# Side-chain replacements in a minibinder against an HTH cro/C1-type protein

The surface covered by the binder ran across short helices and a connecting loop of an HTH cro/C1-type domain-containing protein from Eubacteriales. It mixed charged and polar side chains with a few nonpolar ones.

Target sequence: MDFCQKLLQLRSEKKVTQEAVATACGMTLRQYHRFEKGEQKPGFDNLRNMADFYGVSVDWLMGRTERREVWR

Starting binder, 73 residues with two main helices: RQALIMSLLKIIDIAAVELAELEGAAADAAAGLQHHHDDEEGGPNSPASKRRMRELRRLIRRLKRRLAIVAAQ

The two are predicted to dock like this:
Amino acid sequence: MDFCQKLLQLRSEKKVTQEAVATACGMTLRQYHRFEKGEQKPGFDNLRNMADFYGVSVDWLMGRTERREVWR
Amino acid sequence: RQALIMSLLKIIDIAAVELAELEGAAADAAAGLQHHHDDEEGGPNSPASKRRMRELRRLIRRLKRRLAIVAAQ
């Protein structure tokens, strides 16, 4: 599952609009839409904010691990 | 019920993206960030564009109201 498919899955699980996610992550709706469509890659801050919002590891989003959760 | 929630979210997202693009183009034109003529039909501040934005706002509002009702059941 690629990065943009993971974003769509995570948002579908939360049952929220793209606008709600964009607002929570401090980005515009247009930016988030492009990330979810695979039209643009997020920068460091946007990637961190999305991982924090969804409660998942950056490594999982980037495909470096199969473990979705952040170890605490 | 879950399928209806997911369908409403998808329609809201499509409409909200179109609205954000229209609003962004209108804002850029007002700030002089895009080169265009305001008197052109179909431009970002044209009557047609403003009507479409109003229609999208109404649609989103109706869909969000419907979503809230369905989600509360």
């Amino acid at each position: 599952m690629d990065f943009c498919q993971k974003l769509l899955q995570l948002r579908s699980e939360k049952k929220v609009t793209q606008e709600a996610v964009a607002t929570a992550c401090g980005m515009t709706l247009r930016q988030y839409h492009r990330f979810e469509k695979g039209e643009q890659k997020p920068g460091f801050d946007n990637l961190r904010n999305m991982a924090d919002f969804y409660g998942v590891s950056v490594d999982w989003l980037m495909g470096r691990t199969e473990r979705r959760e952040v170890w605490r | 019920r879950q399928a209806l929630i997911m369908s409403l979210l998808k329609i809201i997202d499509i409409a909200a993206v179109e609205l954000a693009e229209l609003e962004g183009a209108a804002a850029d034109a007002a700030a002089g960030l895009q080169h265009h003529h305001d008197d052109e039909e179909g431009g970002p501040n044209s009557p047609a564009s403003k009507r479409r934005m109003r229609e999208l706002r109404r649609l989103i509002r109706r869909l969000k109201r419907r979503l809230a009702i369905v989600a509360a059941q």

None of these binders was made or assayed, so every structure and binding effect is a computed prediction. Each variant was built from, and compared with, the best design up to that point, called the reference. Replacements were always in the binder. The first reference was the starting design, which could not be placed reliably on the target.

## The first helix and its companion

Histidine in place of Gln2 and arginine in place of Glu21, both in the first helix, were expected to leave affinity about the same. The binder's position remained uncertain, and neither replacement was kept.

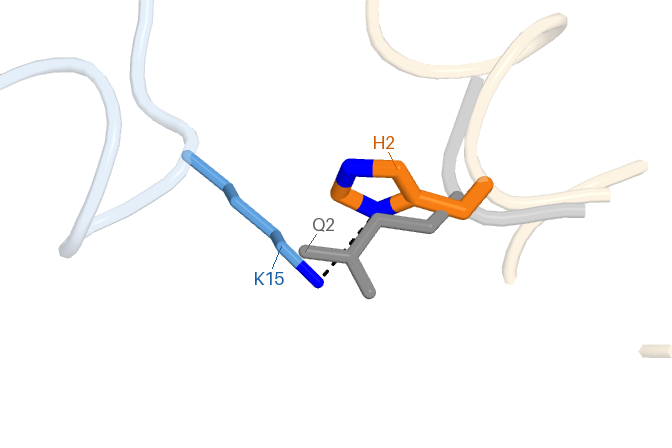
Histidine (orange) in place of Gln2 (gray), with target Lys15 in blue. The close-ups each come from a single predicted structure, whose polar contacts are dashed; the description keeps to bonds found in a majority of the models.

With glutamine in place of Ile11 in the first helix and arginine in place of Lys50 in the second, predicted affinity hardly moved. One replacement added polarity and the other conserved a positive charge, but no dependable binding mode emerged, and the reference stood.

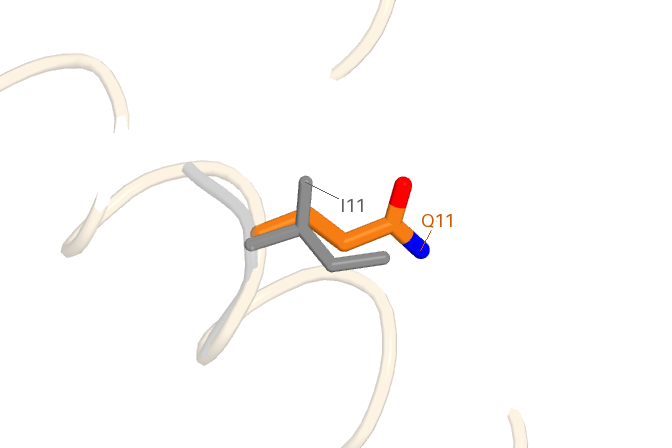
Glutamine in place of Ile11, with no target residue near enough to draw.

Glutamine in place of Asp13, midway along the first helix, was expected to reduce affinity. It removed a negative charge and lengthened the side chain, though without trustworthy contacts the two effects could not be separated.

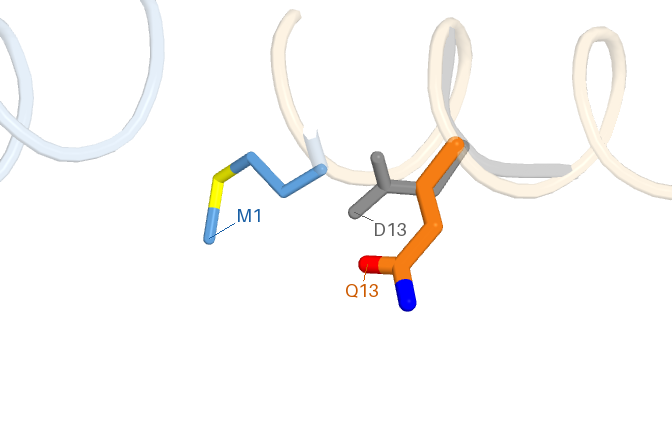
Glutamine in place of Asp13, with target Met1 and the old binder overlaid on the new pose.

Proline in place of Asp13, together with glycine in place of Ala16, lowered the expected affinity. Both newcomers tend to destabilize helices, so the first helix may have suffered, but there was no settled interface to inspect.

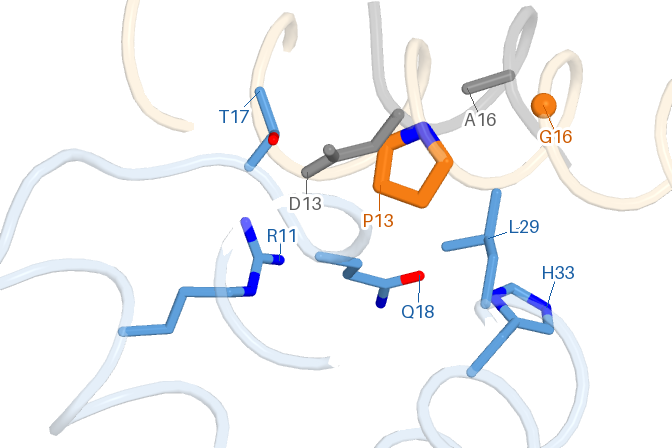
Proline in place of Asp13 and glycine in place of Ala16, with target Arg11, Thr17, Gln18, Leu29 and His33.

For threonine in place of Val17 and glutamate in place of Ala20, the prediction was reduced affinity. Both made this stretch of the first helix more polar. Neither design docked convincingly, so contacts offered no explanation.

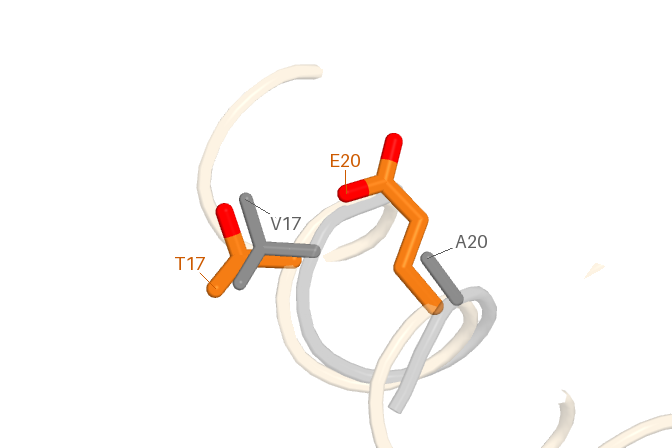
Threonine in place of Val17 and glutamate in place of Ala20, with the old binder overlaid on the new pose and no target residue nearby.

## The early turns of the first helix

Histidine in place of Leu9 was expected to weaken binding. The binder's placement was still unresolved, but the loss with a polar ring suggested that this position preferred an aliphatic side chain.

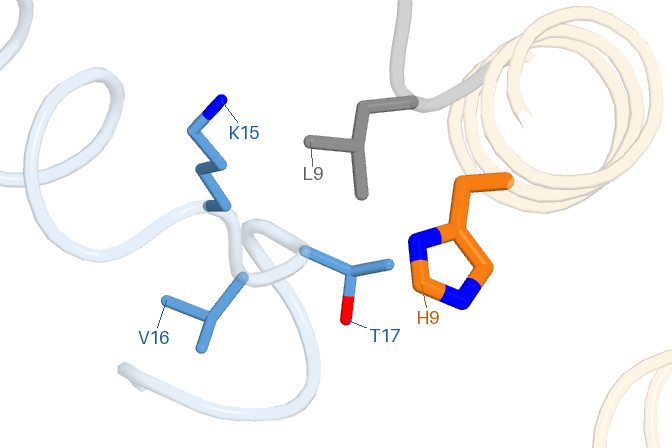
Histidine in place of Leu9, with target Lys15, Val16 and Thr17.

A variant with glycine in place of Leu9 and phenylalanine in place of Ala16 had lower predicted affinity. It stripped away one side chain and enlarged another, and with no reliable complex, either could have been responsible.

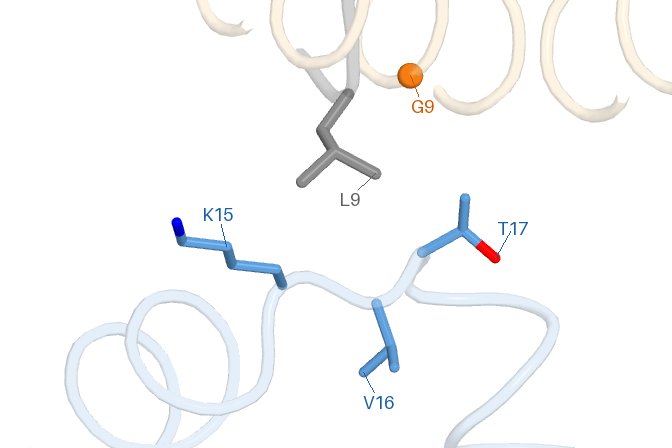
Glycine in place of Leu9, with target Lys15, Val16 and Thr17.

Serine in place of Met6 and glutamine in place of Leu9 were together expected to reduce affinity. Contacts again could not be assigned, although making neighboring turns polar plausibly eroded a nonpolar face of the helix. The starting design remained the reference.

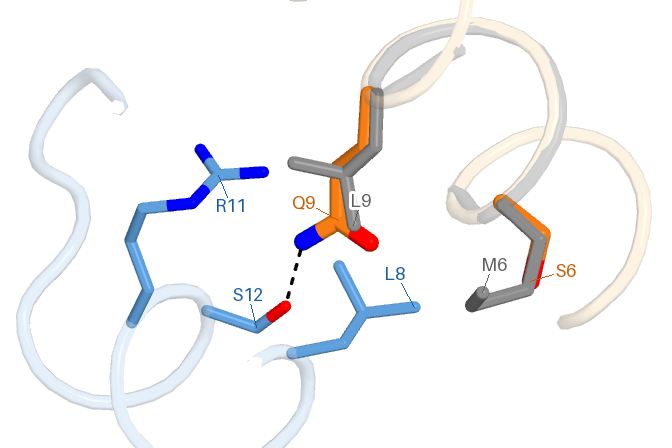
Serine in place of Met6 and glutamine in place of Leu9, with target Leu8, Arg11 and Ser12 and the old binder overlaid on the new pose.

## Around target Lys15 and Arg30

Glutamate in place of Gln2 and glutamine in place of Gly24 were expected to enhance affinity greatly. The binder now took a well-defined position, with Glu2 forming a salt bridge to target Lys15 and Gln24 resting against target Arg30. The pair may have secured opposite ends of the first helix, and glutamine also favors a helix more than glycine does. Neither replacement could be credited alone, and both entered the new reference.

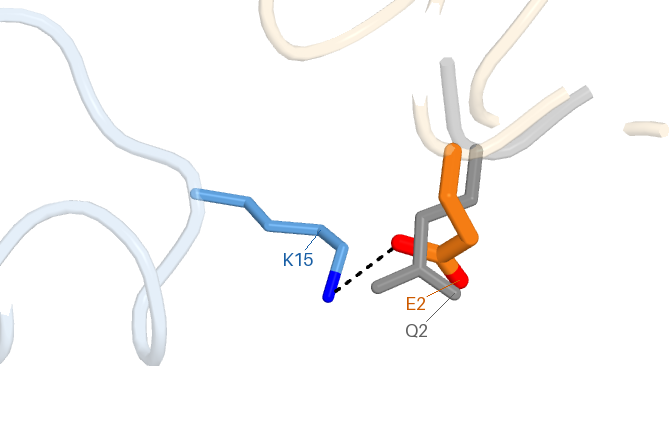
Glutamate in place of Gln2, with target Lys15.

Asparagine in place of Glu21 sharply reduced predicted affinity. Glu21 had lain against target Arg30 and formed a salt bridge with it, whereas the variant had no clear placement. Losing that charge pair may have mattered in this particular sequence, without the bridge being indispensable in general.

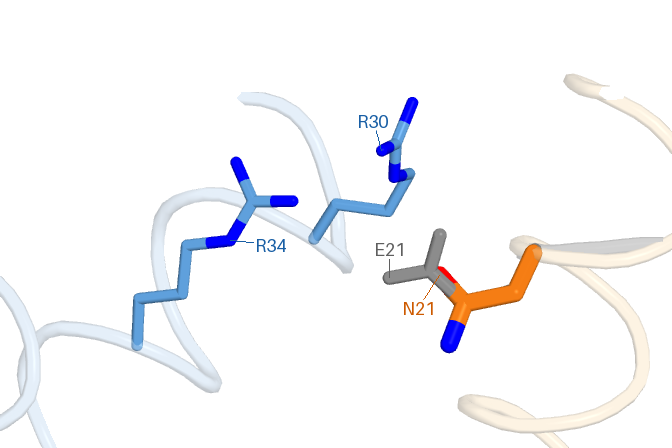
Asparagine in place of Glu21, overlaid on the reference pose, with target Arg30 and Arg34.

With glutamine in place of both Val17 and Glu21, a large drop in affinity was expected. Val17 had nestled against target Leu29 and His33, and Glu21 had paired with target Arg30. The variant could no longer be positioned reliably. A long polar side chain probably suited the valine's site poorly, though its share of the loss was unknown.

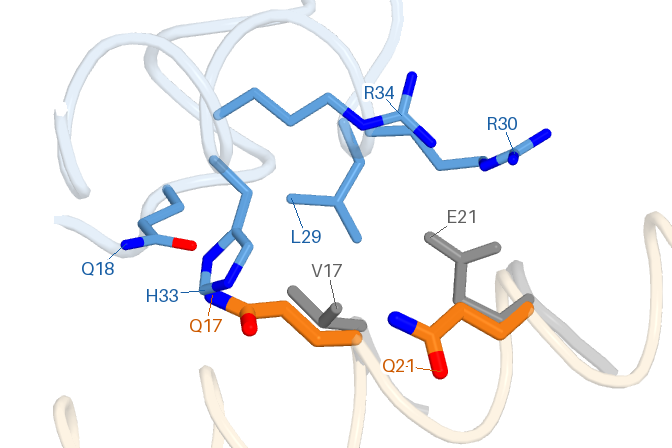
Glutamine in place of Val17 and Glu21, overlaid on the reference pose, with target Gln18, Leu29, Arg30, His33 and Arg34.

Phenylalanine in place of Met6 and histidine in place of Lys64 were expected to reduce affinity severely. Met6 had leaned on target Ser12, while Lys64 reached from the second helix to form a salt bridge with target Glu19. The binding mode became uncertain, perhaps because a rigid ring fitted less well than flexible methionine, or because mostly neutral histidine could not sustain the bridge.

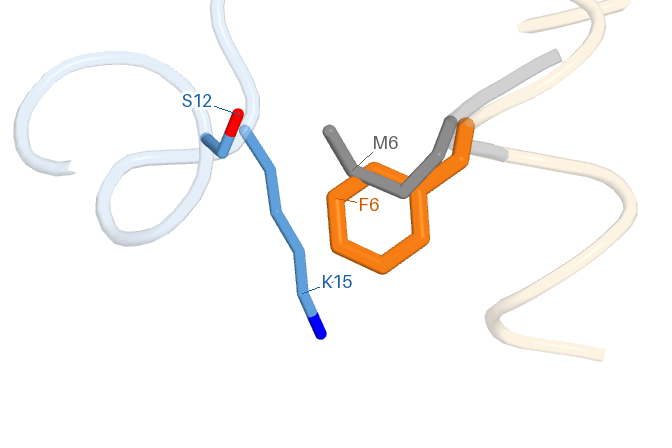
Phenylalanine in place of Met6, with target Ser12 and Lys15.

Asparagine in place of Glu21 and methionine in place of Ala71 were expected to enhance affinity. Asn21 made a hydrogen bond to target Arg30 where the salt bridge had been. Near the end of the second helix, Met71 just grazed target Lys15, whereas Ala71 had made no lasting contact. Since Asn21 alone had fared badly against the same reference, Met71 made the difference in this background, although so faint a contact did not explain the reversal. This variant became the reference.

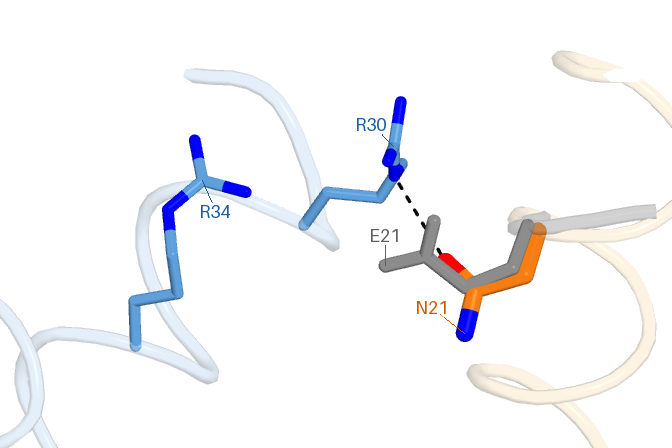
Asparagine in place of Glu21, with target Arg30 and Arg34.

## The target loop and its flanking helices

Asparagine in place of Met6 brought a steep fall in expected affinity. Methionine had packed against target Ser12, and the variant lacked a dependable pose. The shorter, polar amide presumably could not cover the same surface.

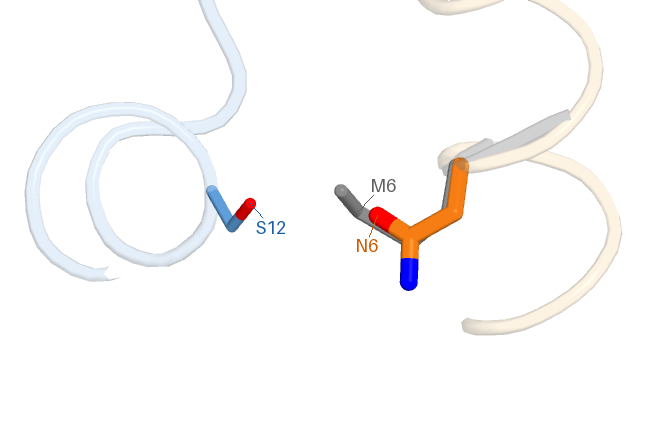
Asparagine in place of Met6, overlaid on the reference pose, with target Ser12.

For asparagine in place of Asp13 and histidine in place of Leu33, the prediction was much weaker binding. Asp13 had formed a salt bridge with target Arg11, rested against target Gln18 and hydrogen-bonded to that residue's backbone. Leu33, in the binder's loop, had no persistent target contact. The variant's placement was unresolved, and the missing charge seemed the likelier cause, though it was not isolated.

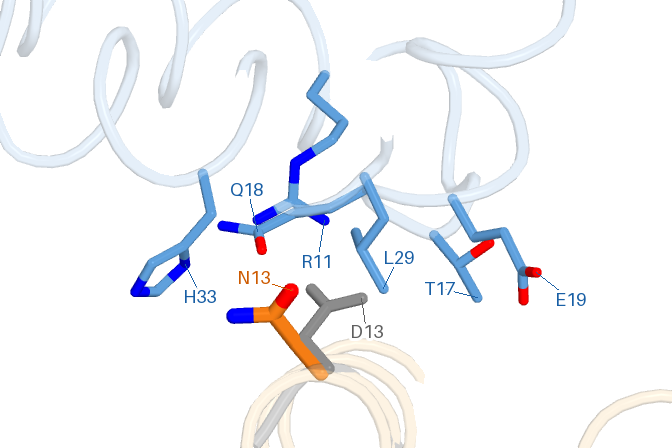
Asparagine in place of Asp13, overlaid on the reference pose, with target residues including Arg11, Thr17 and Gln18.

Isoleucine in place of Leu9 was expected to enhance affinity. Both side chains lay against Lys15, Val16 and Thr17 of the target loop, so no new partner accounted for the gain. Isoleucine branches closer to the backbone and may have matched the loop's shape better while staying nonpolar. It was carried into the reference.

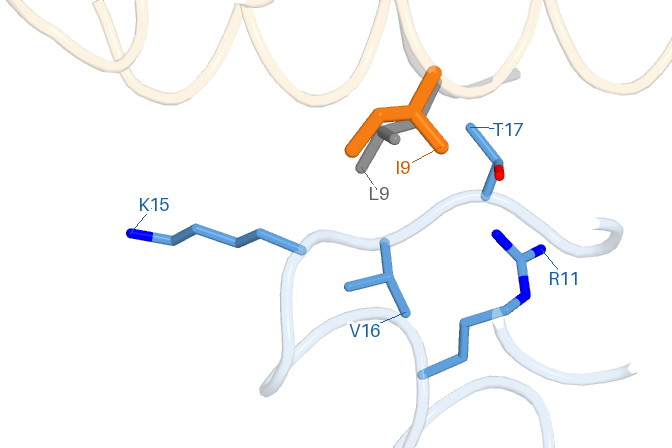
Isoleucine in place of Leu9, with target Arg11, Lys15, Val16 and Thr17.

A variant with phenylalanine in place of Glu2 and serine in place of Val17 had far lower predicted affinity. Glu2 had formed the salt bridge to target Lys15, and Val17 had met target Leu29 and His33. No clear binding mode survived, which could have reflected the lost charge, the lost nonpolar surface or both.

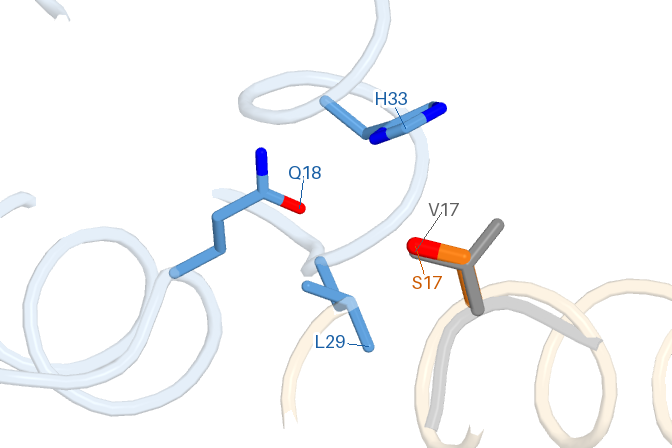
Serine in place of Val17, overlaid on the reference pose, with target Gln18, Leu29 and His33.

Lysine in place of Glu2 and valine in place of Asp13 were expected to reduce affinity greatly. The acids had paired with target Lys15 and Arg11, respectively, and Asp13 had also touched target Thr17 and Gln18. The variant could not be placed with any certainty. Lysine might have repelled target Lys15, and valine's side chain could supply neither a salt bridge nor the hydrogen bond to the target's Gln18 backbone.

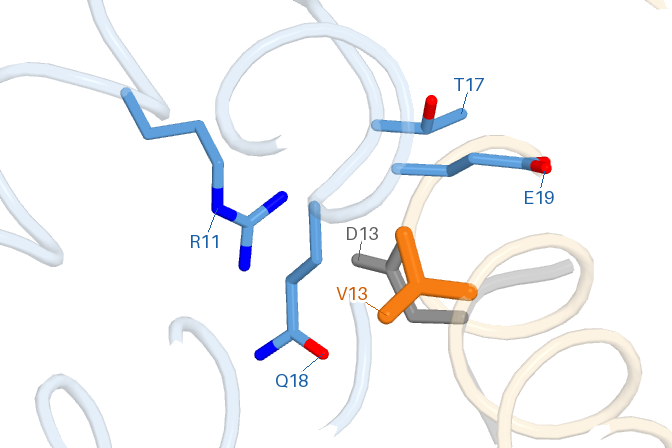
Valine in place of Asp13, overlaid on the reference pose, with target Arg11, Thr17, Gln18 and Glu19.

## The whole interface

The best design overall carried Glu2, Ile9, Asn21, Gln24 and Met71. Its modelled interface was well defined, and its expected affinity was far above that of the starting design.

Final sequence: REALIMSLIKIIDIAAVELANLEQAAADAAAGLQHHHDDEEGGPNSPASKRRMRELRRLIRRLKRRLAIVMAQ

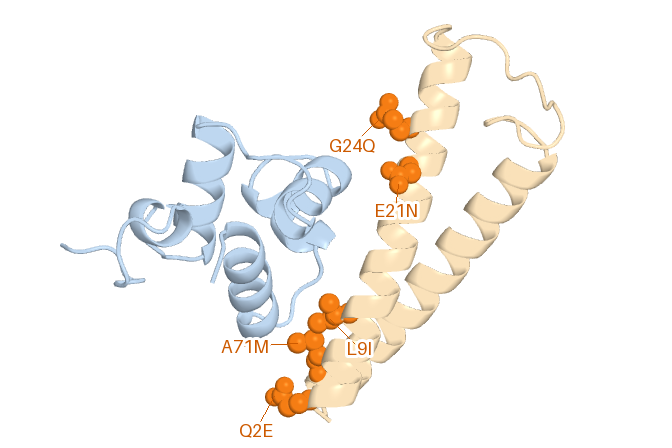
The final complex, with the target pale blue, the binder pale orange and side chains that differ from the start as orange spheres.

The predictions favored a binder that laid its first helix across the site, with nonpolar side chains along the contact face. Ile5, Ile9 and Ile12 covered the target loop from Lys15 to Thr17, and isoleucine was preferred to leucine at position 9. Flexible Met6 met target Ser12, and compact Val17 met target Leu29 and His33.

The favored design also complemented the target's charges, setting Glu2 against target Lys15, Asp13 against target Arg11 and Lys64 against target Glu19. Small Ala20 and the amides Asn21 and Gln24 gathered around target Arg30, although Asn21 was favored over glutamate only alongside Met71.

Single replacements argued against asparagine at binder position 6, histidine at 9 and glutamine at 13. With less certainty, because the evidence came from paired replacements, the predictions also disfavored polar residues at 17, proline or glycine in the middle of the first helix, and removing or reversing the charges that paired with target Lys15, Arg11 and Glu19.